The starting design was a 94-residue helical minibinder, modelled against a bacterial virulence factor domain-containing protein.

Target: MQEFLARISQRRAASRSGRLRGSGILTRYQILYWKTVPAQVKVFPESGRPLTRLMPDRFQAEIDRMAMEQGLAGTDDYLNQWQWTAKLERSGNPAQVLEALIQELEAEWNSRSSE

Starting design: MSVEAYIYYLLGHASERVRRFLRRKLEEKGISPEAIEEILDLYSELAQKQIEKAKKEGKPDRKAYLELMEVFFMIIGDDPPEDIIEFLKKLLKK

Co-folded model of the target and the binder:
Amino acid sequence: MQEFLARISQRRAASRSGRLRGSGILTRYQILYWKTVPAQVKVFPESGRPLTRLMPDRFQAEIDRMAMEQGLAGTDDYLNQWQWTAKLERSGNPAQVLEALIQELEAEWNSRSSE
Amino acid sequence: MSVEAYIYYLLGHASERVRRFLRRKLEEKGISPEAIEEILDLYSELAQKQIEKAKKEGKPDRKAYLELMEVFFMIIGDDPPEDIIEFLKKLLKK
Repeated sequence: MQEFLARISQRRAASRSGRLRGSGILTRYQILYWKTVPAQVKVFPESGRPLTRLMPDRFQAEIDRMAMEQGLAGTDDYLNQWQWTAKLERSGNPAQVLEALIQELEAEWNSRSSE
Repeated sequence: MSVEAYIYYLLGHASERVRRFLRRKLEEKGISPEAIEEILDLYSELAQKQIEKAKKEGKPDRKAYLELMEVFFMIIGDDPPEDIIEFLKKLLKK
């Protein structure tokens, strides 16, 4: 693990020379779900605290609506639906990964709402 | 959201059910009993403070609710206890 992180650090220094793609950088991330609804994205920079971003407010509003409709509010079943994914990786620096994940999750949501 | 629904959700977060759930999550991470009780006490205090403010003002505070949820997310995630305590104390100072 340490050798992998060291190689990524060296590549980041070299890649600032204006490549078209951010290839060579991998960022770890997790997504928090309530059932199938995303609520927050977390990305892990090489150093420092994780960067987090709540999904737009309408996602939490949908979670609240579903919980009330399904009779889950105020129950253990509601609480047990909160799950972080395993740590995953994708190409890009932390900011690129965070933005891409938000956009993709919004697009998936919009597609489900349109059907 | 109505102020009634807002207070309902906050009362849930201050409940013994949520406290037991969060305690279990913190215990699973191997956090010391002392740190666990501090986190749970601060969390309950934050929820109660928001309830009292909502009752007095008669309106929801969606931002404050989402901040409480963010602490909930830290507790069920991998965040270390010192970061959780620091964030809770910062929120309580507002």

Every structure and outcome here is a computational prediction, and none comes from an assay.

Binder helix 4 lay across the target's strands, with Phe73 among the target's Leu32, Ala39, Gln40, Leu54 and Trp82 and its backbone hydrogen-bonded to Trp84. Helix 2 covered the target's Gly74 to Leu79, and helix 1 reached its Asp64. Salt bridges ringed the site. This design was the first reference, and each variant was built on and compared with the best design so far.

The Glu70Ile variant was predicted to be strongly detrimental to binding. The binder's Glu70, on helix 4, had only grazed the target's Gln40, Thr52 and Leu54. Isoleucine rested against Leu54, so the variant added a hydrophobic contact, and the contacts did not explain the loss.

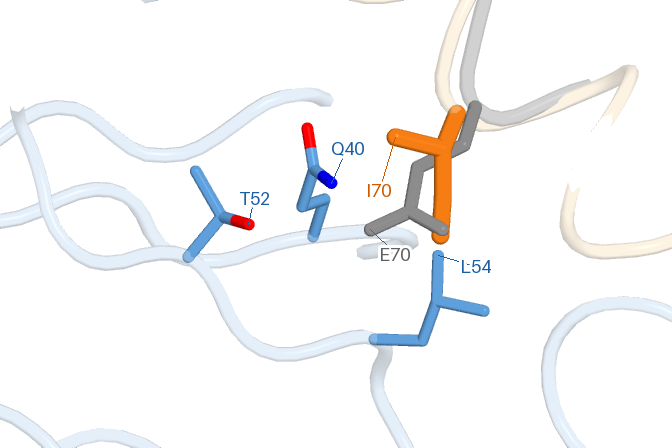
Glu70Ile beside the target's Gln40, Thr52 and Leu54, with the old side chain gray, the new one orange and target residues blue. Only one of the repeated predictions is pictured each time, with dashes for its possible hydrogen bonds; a bond that most other predictions lack is treated as absent in the text.

With Asp83Asn, recognition of the target was expected to deteriorate sharply. Asp83, on binder helix 5, had formed a salt bridge with the target's Arg49, which asparagine hardly reached. The two side chains are nearly the same size, so the missing charge was the likely cause.

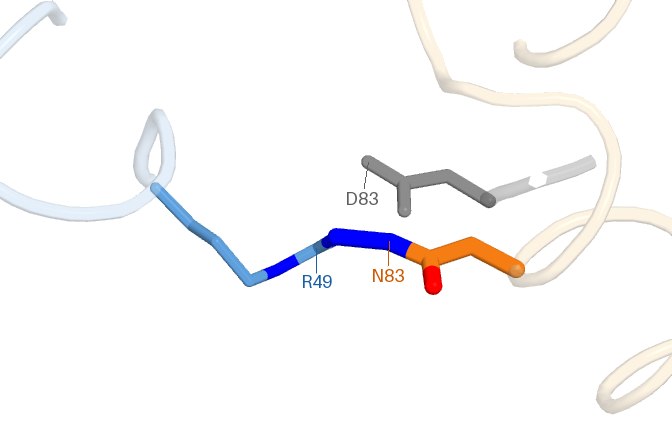
Asp83Asn with the target's Arg49.

Tyr8Trp, Phe21Tyr and Phe73Ile together gave a far looser predicted binder than the reference. The binder's Tyr8 had skimmed the target's Met68 and Ala73, Phe21 had lain against its Leu79, and Phe73 had filled the hydrophobic patch on its strands. The variant could not be placed reliably, and no single change could be blamed.

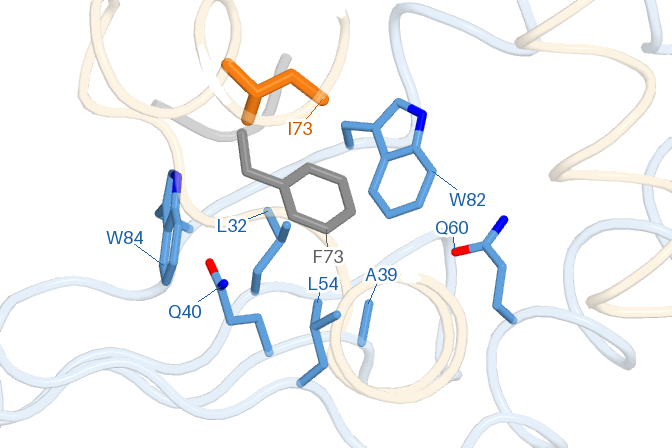
Phe73Ile, laid onto the earlier design's pose, with target residues including Leu32, Leu54 and Trp82.

Phe73Leu came out with much poorer predicted binding, and with no trustworthy placement. Leucine is hydrophobic but lacks the broad, flat ring that had stretched from the target's Leu32 to its Leu54 and Trp82, suggesting that hydrophobicity alone was not enough.

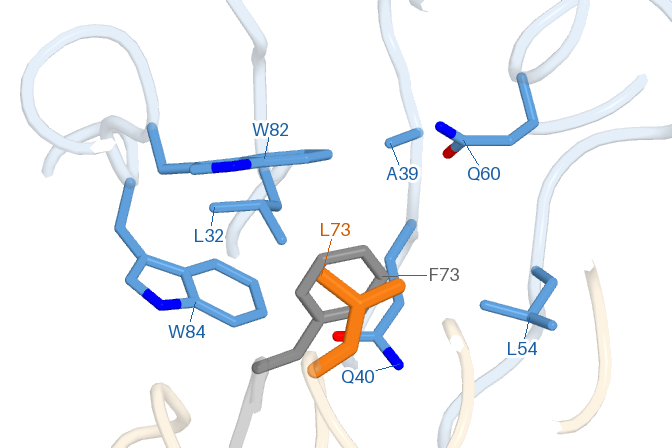
Phe73Leu among the target's Leu32, Ala39, Leu54 and Trp82.

For the binder carrying Arg17Ser and Phe21Leu, predicted association was heavily disfavored. Arg17, on helix 2, had hydrogen-bonded to the backbone of the target's Gly74, paired with Asp76 and leaned on Thr75 and Leu79. Serine has neither that reach nor that charge, but the ring at binder position 21 went too, and the uncertain model could not separate the effects.

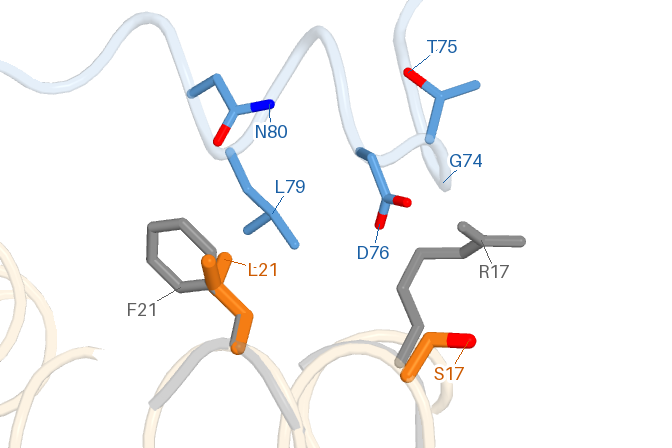
Arg17Ser and Phe21Leu, laid onto the earlier design's pose, near the target's Gly74, Asp76 and Leu79.

Glu70Ala greatly weakened predicted binding and left the binding mode unresolved. Both a small and a bulky nonpolar replacement had now fared badly. The glutamate's charge or polarity may have mattered in a way its faint contacts with the target did not show.

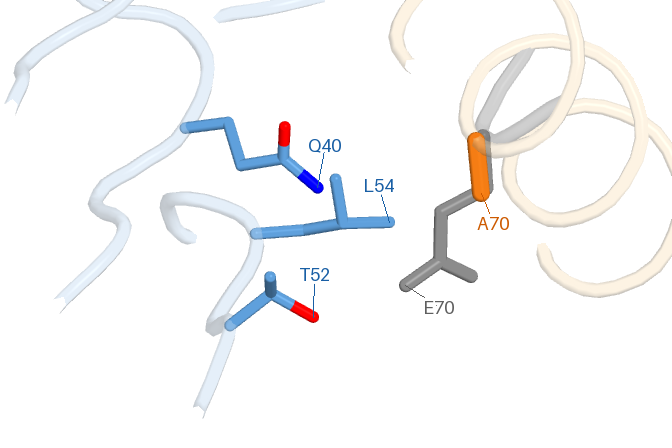
Glu70Ala beside the target's Gln40, Thr52 and Leu54.

The variant with Phe21Ile, Arg62Asn and Met69Val was judged highly detrimental in the prediction. On binder helix 4, Arg62 had bridged the target's Asp57 and Asp64, and Met69 had touched its Trp82. Those contacts and the one from Phe21 to the target's Leu79 were all put at risk by shorter side chains, and no dependable complex emerged.

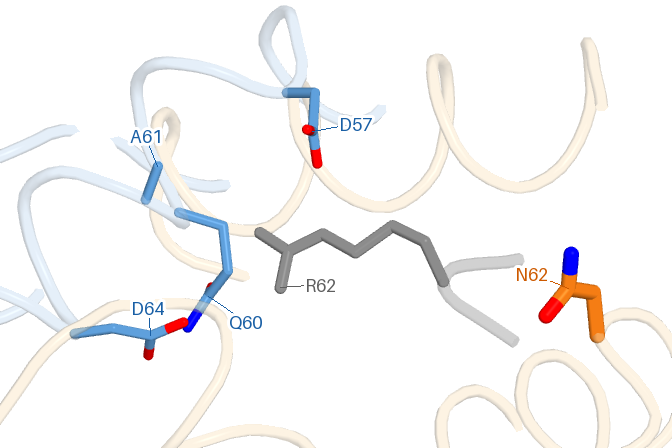
Arg62Asn, laid onto the earlier design's pose, near the target's Asp57, Gln60 and Asp64.

Under Tyr9Ala, Ile76Leu and Gly77Ile, modelled recognition fell steeply. The binder's Tyr9 had met the target's Asp64, Ile76 had met its Trp82, and Gly77 had passed close to its Trp84. A branched residue may have strained the glycine's loop, though that was a guess with three changes and an uncertain placement.

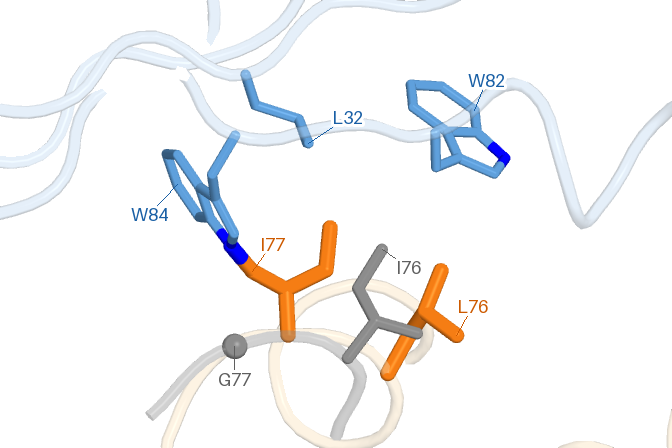
Gly77Ile and Ile76Leu near the target's Leu32, Trp82 and Trp84.

Arg17Glu with Phe73Trp produced a binder predicted to hold the target far more loosely. The first change reversed the charge facing the target's Asp76, and the second enlarged the ring in the hydrophobic patch. Repulsion or crowding was plausible, but the model was too uncertain to show either.

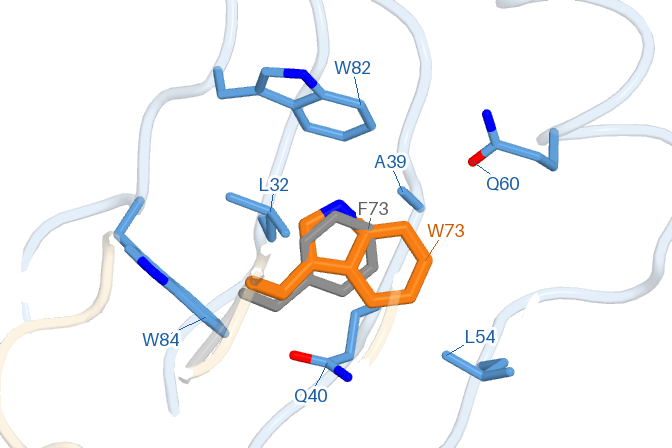
Phe73Trp among the target's Leu32, Ala39, Leu54 and Trp82.

The result for Phe21Leu with Phe73Tyr was much poorer computed binding. The binder's Tyr73 kept the phenylalanine's side-chain contacts and hydrogen-bonded to the target's Gln60, but lost the backbone bond to Trp84. Leu21 no longer held the target's Leu79. Helix 1 gained some contacts, while Arg17 let go of the target's Gly74 and Thr75, and Arg62 lost its salt bridge to Asp57. The binder appeared to have shifted, through either change or both.

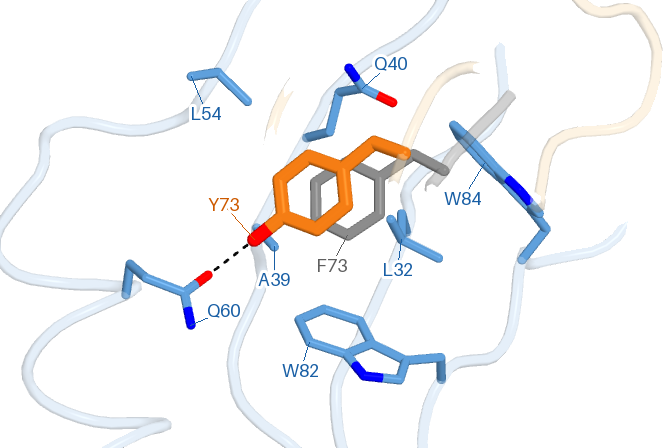
Phe73Tyr with target residues including Leu54, Gln60, Trp82 and Trp84.

With Asp78Glu, predicted association was strongly disfavored relative to the reference. Asp78, in the binder loop after helix 4, had paired with the target's Lys87. The charge was kept, yet no reliable arrangement was found, so side-chain length seemed to matter here too.

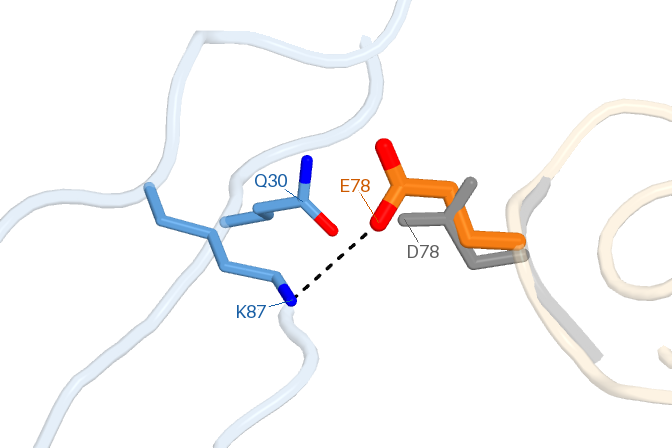
Asp78Glu near the target's Gln30 and Lys87.

Phe72Asp and Glu86Ala together severely weakened modelled binding, leaving the binder's position in doubt. Its Phe72 had spanned the target's Leu79 and Trp82, a nonpolar surface ill-suited to a carboxylate. Its Glu86 had formed a second salt bridge to the target's Arg49, which alanine cannot make. Either loss could have contributed.

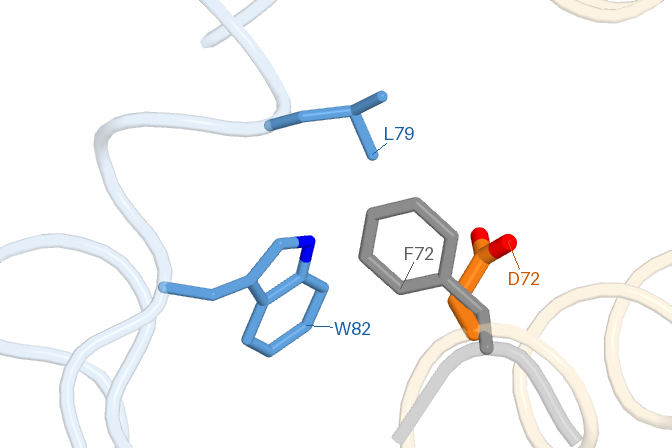
Phe72Asp beside the target's Leu79 and Trp82.

The prediction for Arg17Ala, Glu70Ile and Ile76Leu was a large loss, with no credible complex. Alanine removed the binder's salt bridge to the target's Asp76, and leucine reshaped the side chain meeting its Trp82. Since Glu70Ile had been very costly alone, this said little about the other two.

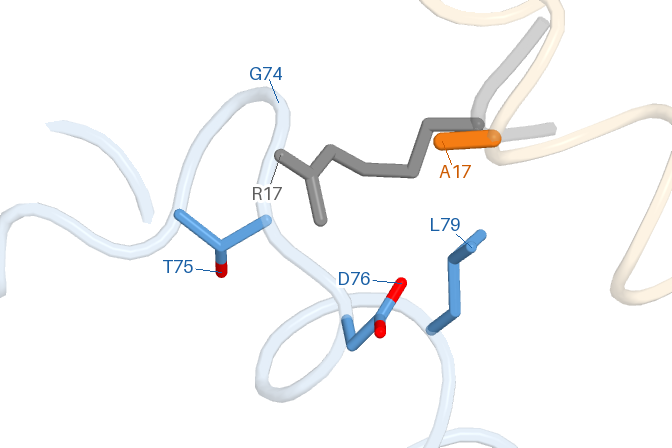
Arg17Ala near the target's Gly74, Thr75, Asp76 and Leu79.

With Phe21Trp, recognition was expected to worsen greatly. The binder's phenylalanine had contacted only the target's Leu79, yet enlarging it left the complex poorly defined. Every replacement here, smaller or larger, had been part of a losing variant, hinting at a close fit, although only tryptophan was tried alone.

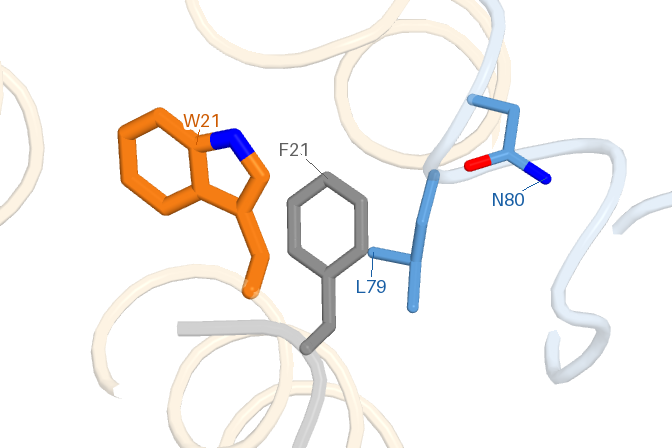
Phe21Trp, laid onto the earlier design's pose, beside the target's Leu79 and Asn80.

Ala5Asp with Tyr8Phe gave a far tighter predicted binder than the reference. Both sit on binder helix 1. Position 5 had no lasting target contact before or after, whereas Phe8 settled onto the target's Met68 and Ala73, which tyrosine had only brushed. Dropping the hydroxyl may have suited that nonpolar surface, though neither change was isolated. This variant became the reference.

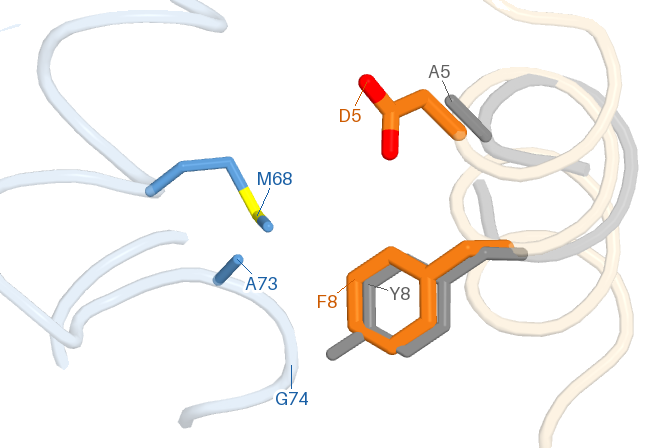
Tyr8Phe and Ala5Asp near the target's Met68, Ala73 and Gly74.

Arg17Ala with Phe21Leu returned much poorer predicted binding and no convincing placement. As in the earlier serine variant, helix 2 gave up both the arginine that held the target's Gly74 and Asp76 and the ring over its Leu79. The improved helix 1 apparently could not compensate.

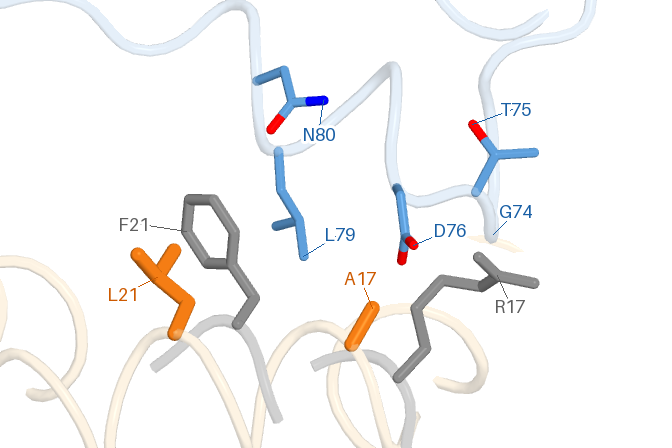
Arg17Ala and Phe21Leu near the target's Gly74, Asp76 and Leu79.

For the binder carrying Tyr9Leu, predicted association was favored over the reference. There, Tyr9 had contacted the target's Asp64 and Met68 and hydrogen-bonded to the Asp64 backbone. Leucine kept both contacts without the hydrogen bond. The binder's Asp5 now reached the target's Met68, Tyr65 reached its Gln60, and Asp78 paired with its Lys42. A more compact side chain, still large enough to touch the target, perhaps let the binder seat better. The change was carried forward.

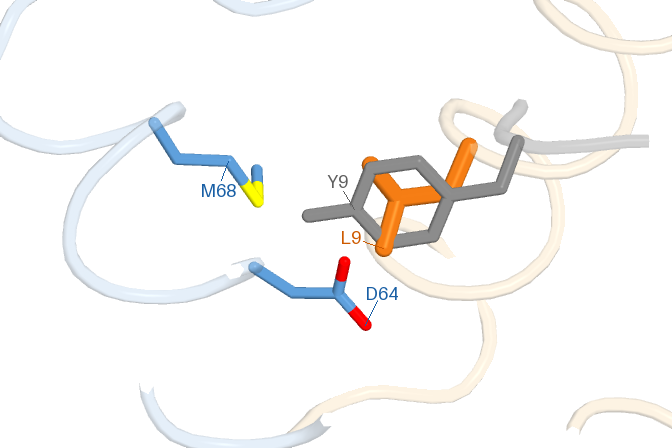
Tyr9Leu against the target's Asp64 and Met68.

Gly12Phe, Gln48Asn and Pro60Leu together strengthened predicted binding. None of these binder positions had held a steady target contact, and Asn48 and Leu60 still did not. Phe12, on helix 1, extended onto the target's Gly74, Tyr78 and Leu79, while the binder's Met1 and Tyr6 gained contacts around the target's Asp64. In exchange, Arg17 left the target's Leu79, Tyr65 left its Gln60, and Arg62 lost its salt bridge to Asp64. Filling empty space with a ring was a plausible explanation, but was not tested separately. All three changes entered the reference.

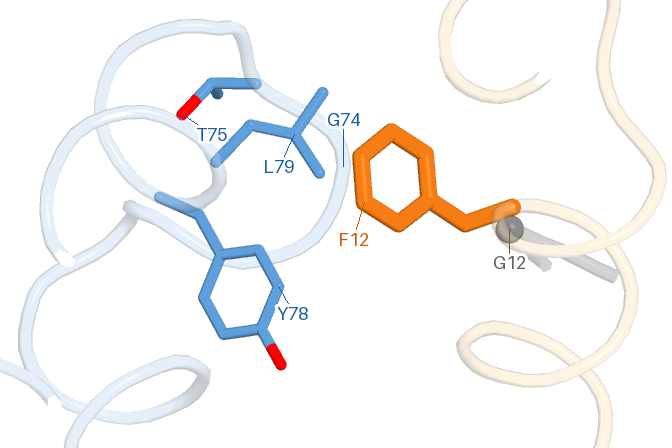
Gly12Phe with the target's Gly74, Thr75, Tyr78 and Leu79.

Phe73Leu, made on this new reference, was predicted to be detrimental. Leucine kept the target's Leu54 and Trp82 but lost Leu32, Ala39 and Gln40. The binder's Tyr6, Val18 and Met69 also lost contacts. The penalty was milder than on the starting design, possibly because helix 1 now gave more support, but leucine again seemed too small. Phe73 was retained.

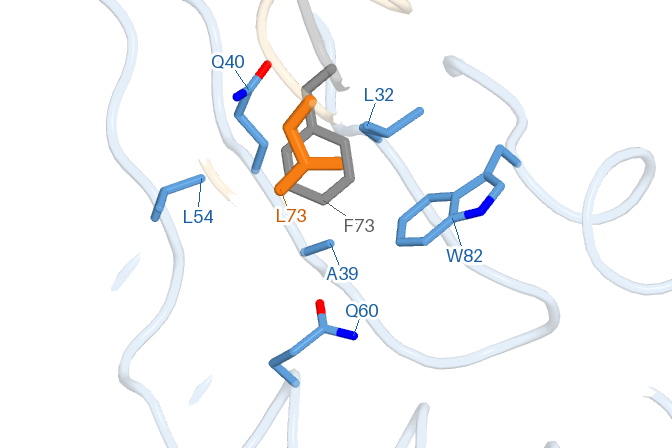
Phe73Leu among the target's Leu32, Ala39, Gln40, Leu54 and Trp82.

The best design overall carried Ala5Asp, Tyr8Phe, Tyr9Leu, Gly12Phe, Gln48Asn and Pro60Leu. It had a confidently modelled interface and was predicted to bind far better than the starting design.

Final design: MSVEDYIFLLLFHASERVRRFLRRKLEEKGISPEAIEEILDLYSELANKQIEKAKKEGKLDRKAYLELMEVFFMIIGDDPPEDIIEFLKKLLKK

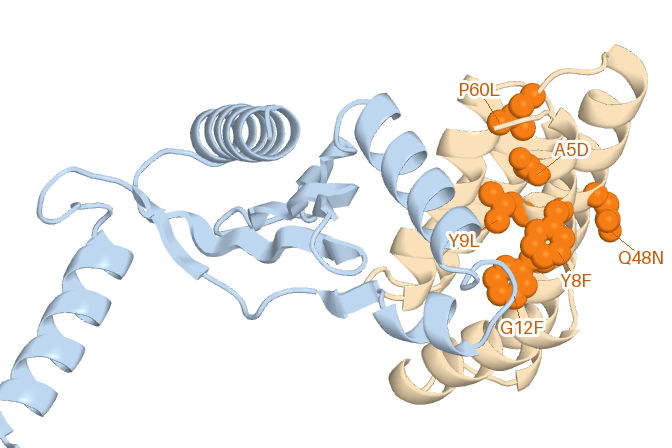
The whole final complex, with the target pale blue, the binder pale orange and side chains that differ from the start shown as orange spheres.

For this target, the predictions favored a hydrophobic center with phenylalanine at binder position 73, covering the target's Leu32, Ala39, Leu54 and Trp82. The binder's Met69, Phe72 and Ile76 surrounded that tryptophan, and its Phe21 covered the target's Leu79. The gains came with nonpolar side chains on helix 1, facing the target's Met68, Ala73, Gly74, Tyr78 and Leu79: Phe8, Leu9 and Phe12, of which only Leu9 was tested alone.

Around that center, the predictions favored complementary charges, with binder Arg17 against target Asp76, Arg62 against Asp57, Asp78 and Asp79 against Lys42, and Asp83 against Arg49. The arginines were only changed in combination and Asp79 never was, so support for them was weaker. The changes most clearly disfavored in the binder were shrinking Phe73, enlarging Phe21, lengthening Asp78, neutralizing Asp83 and making Glu70 nonpolar.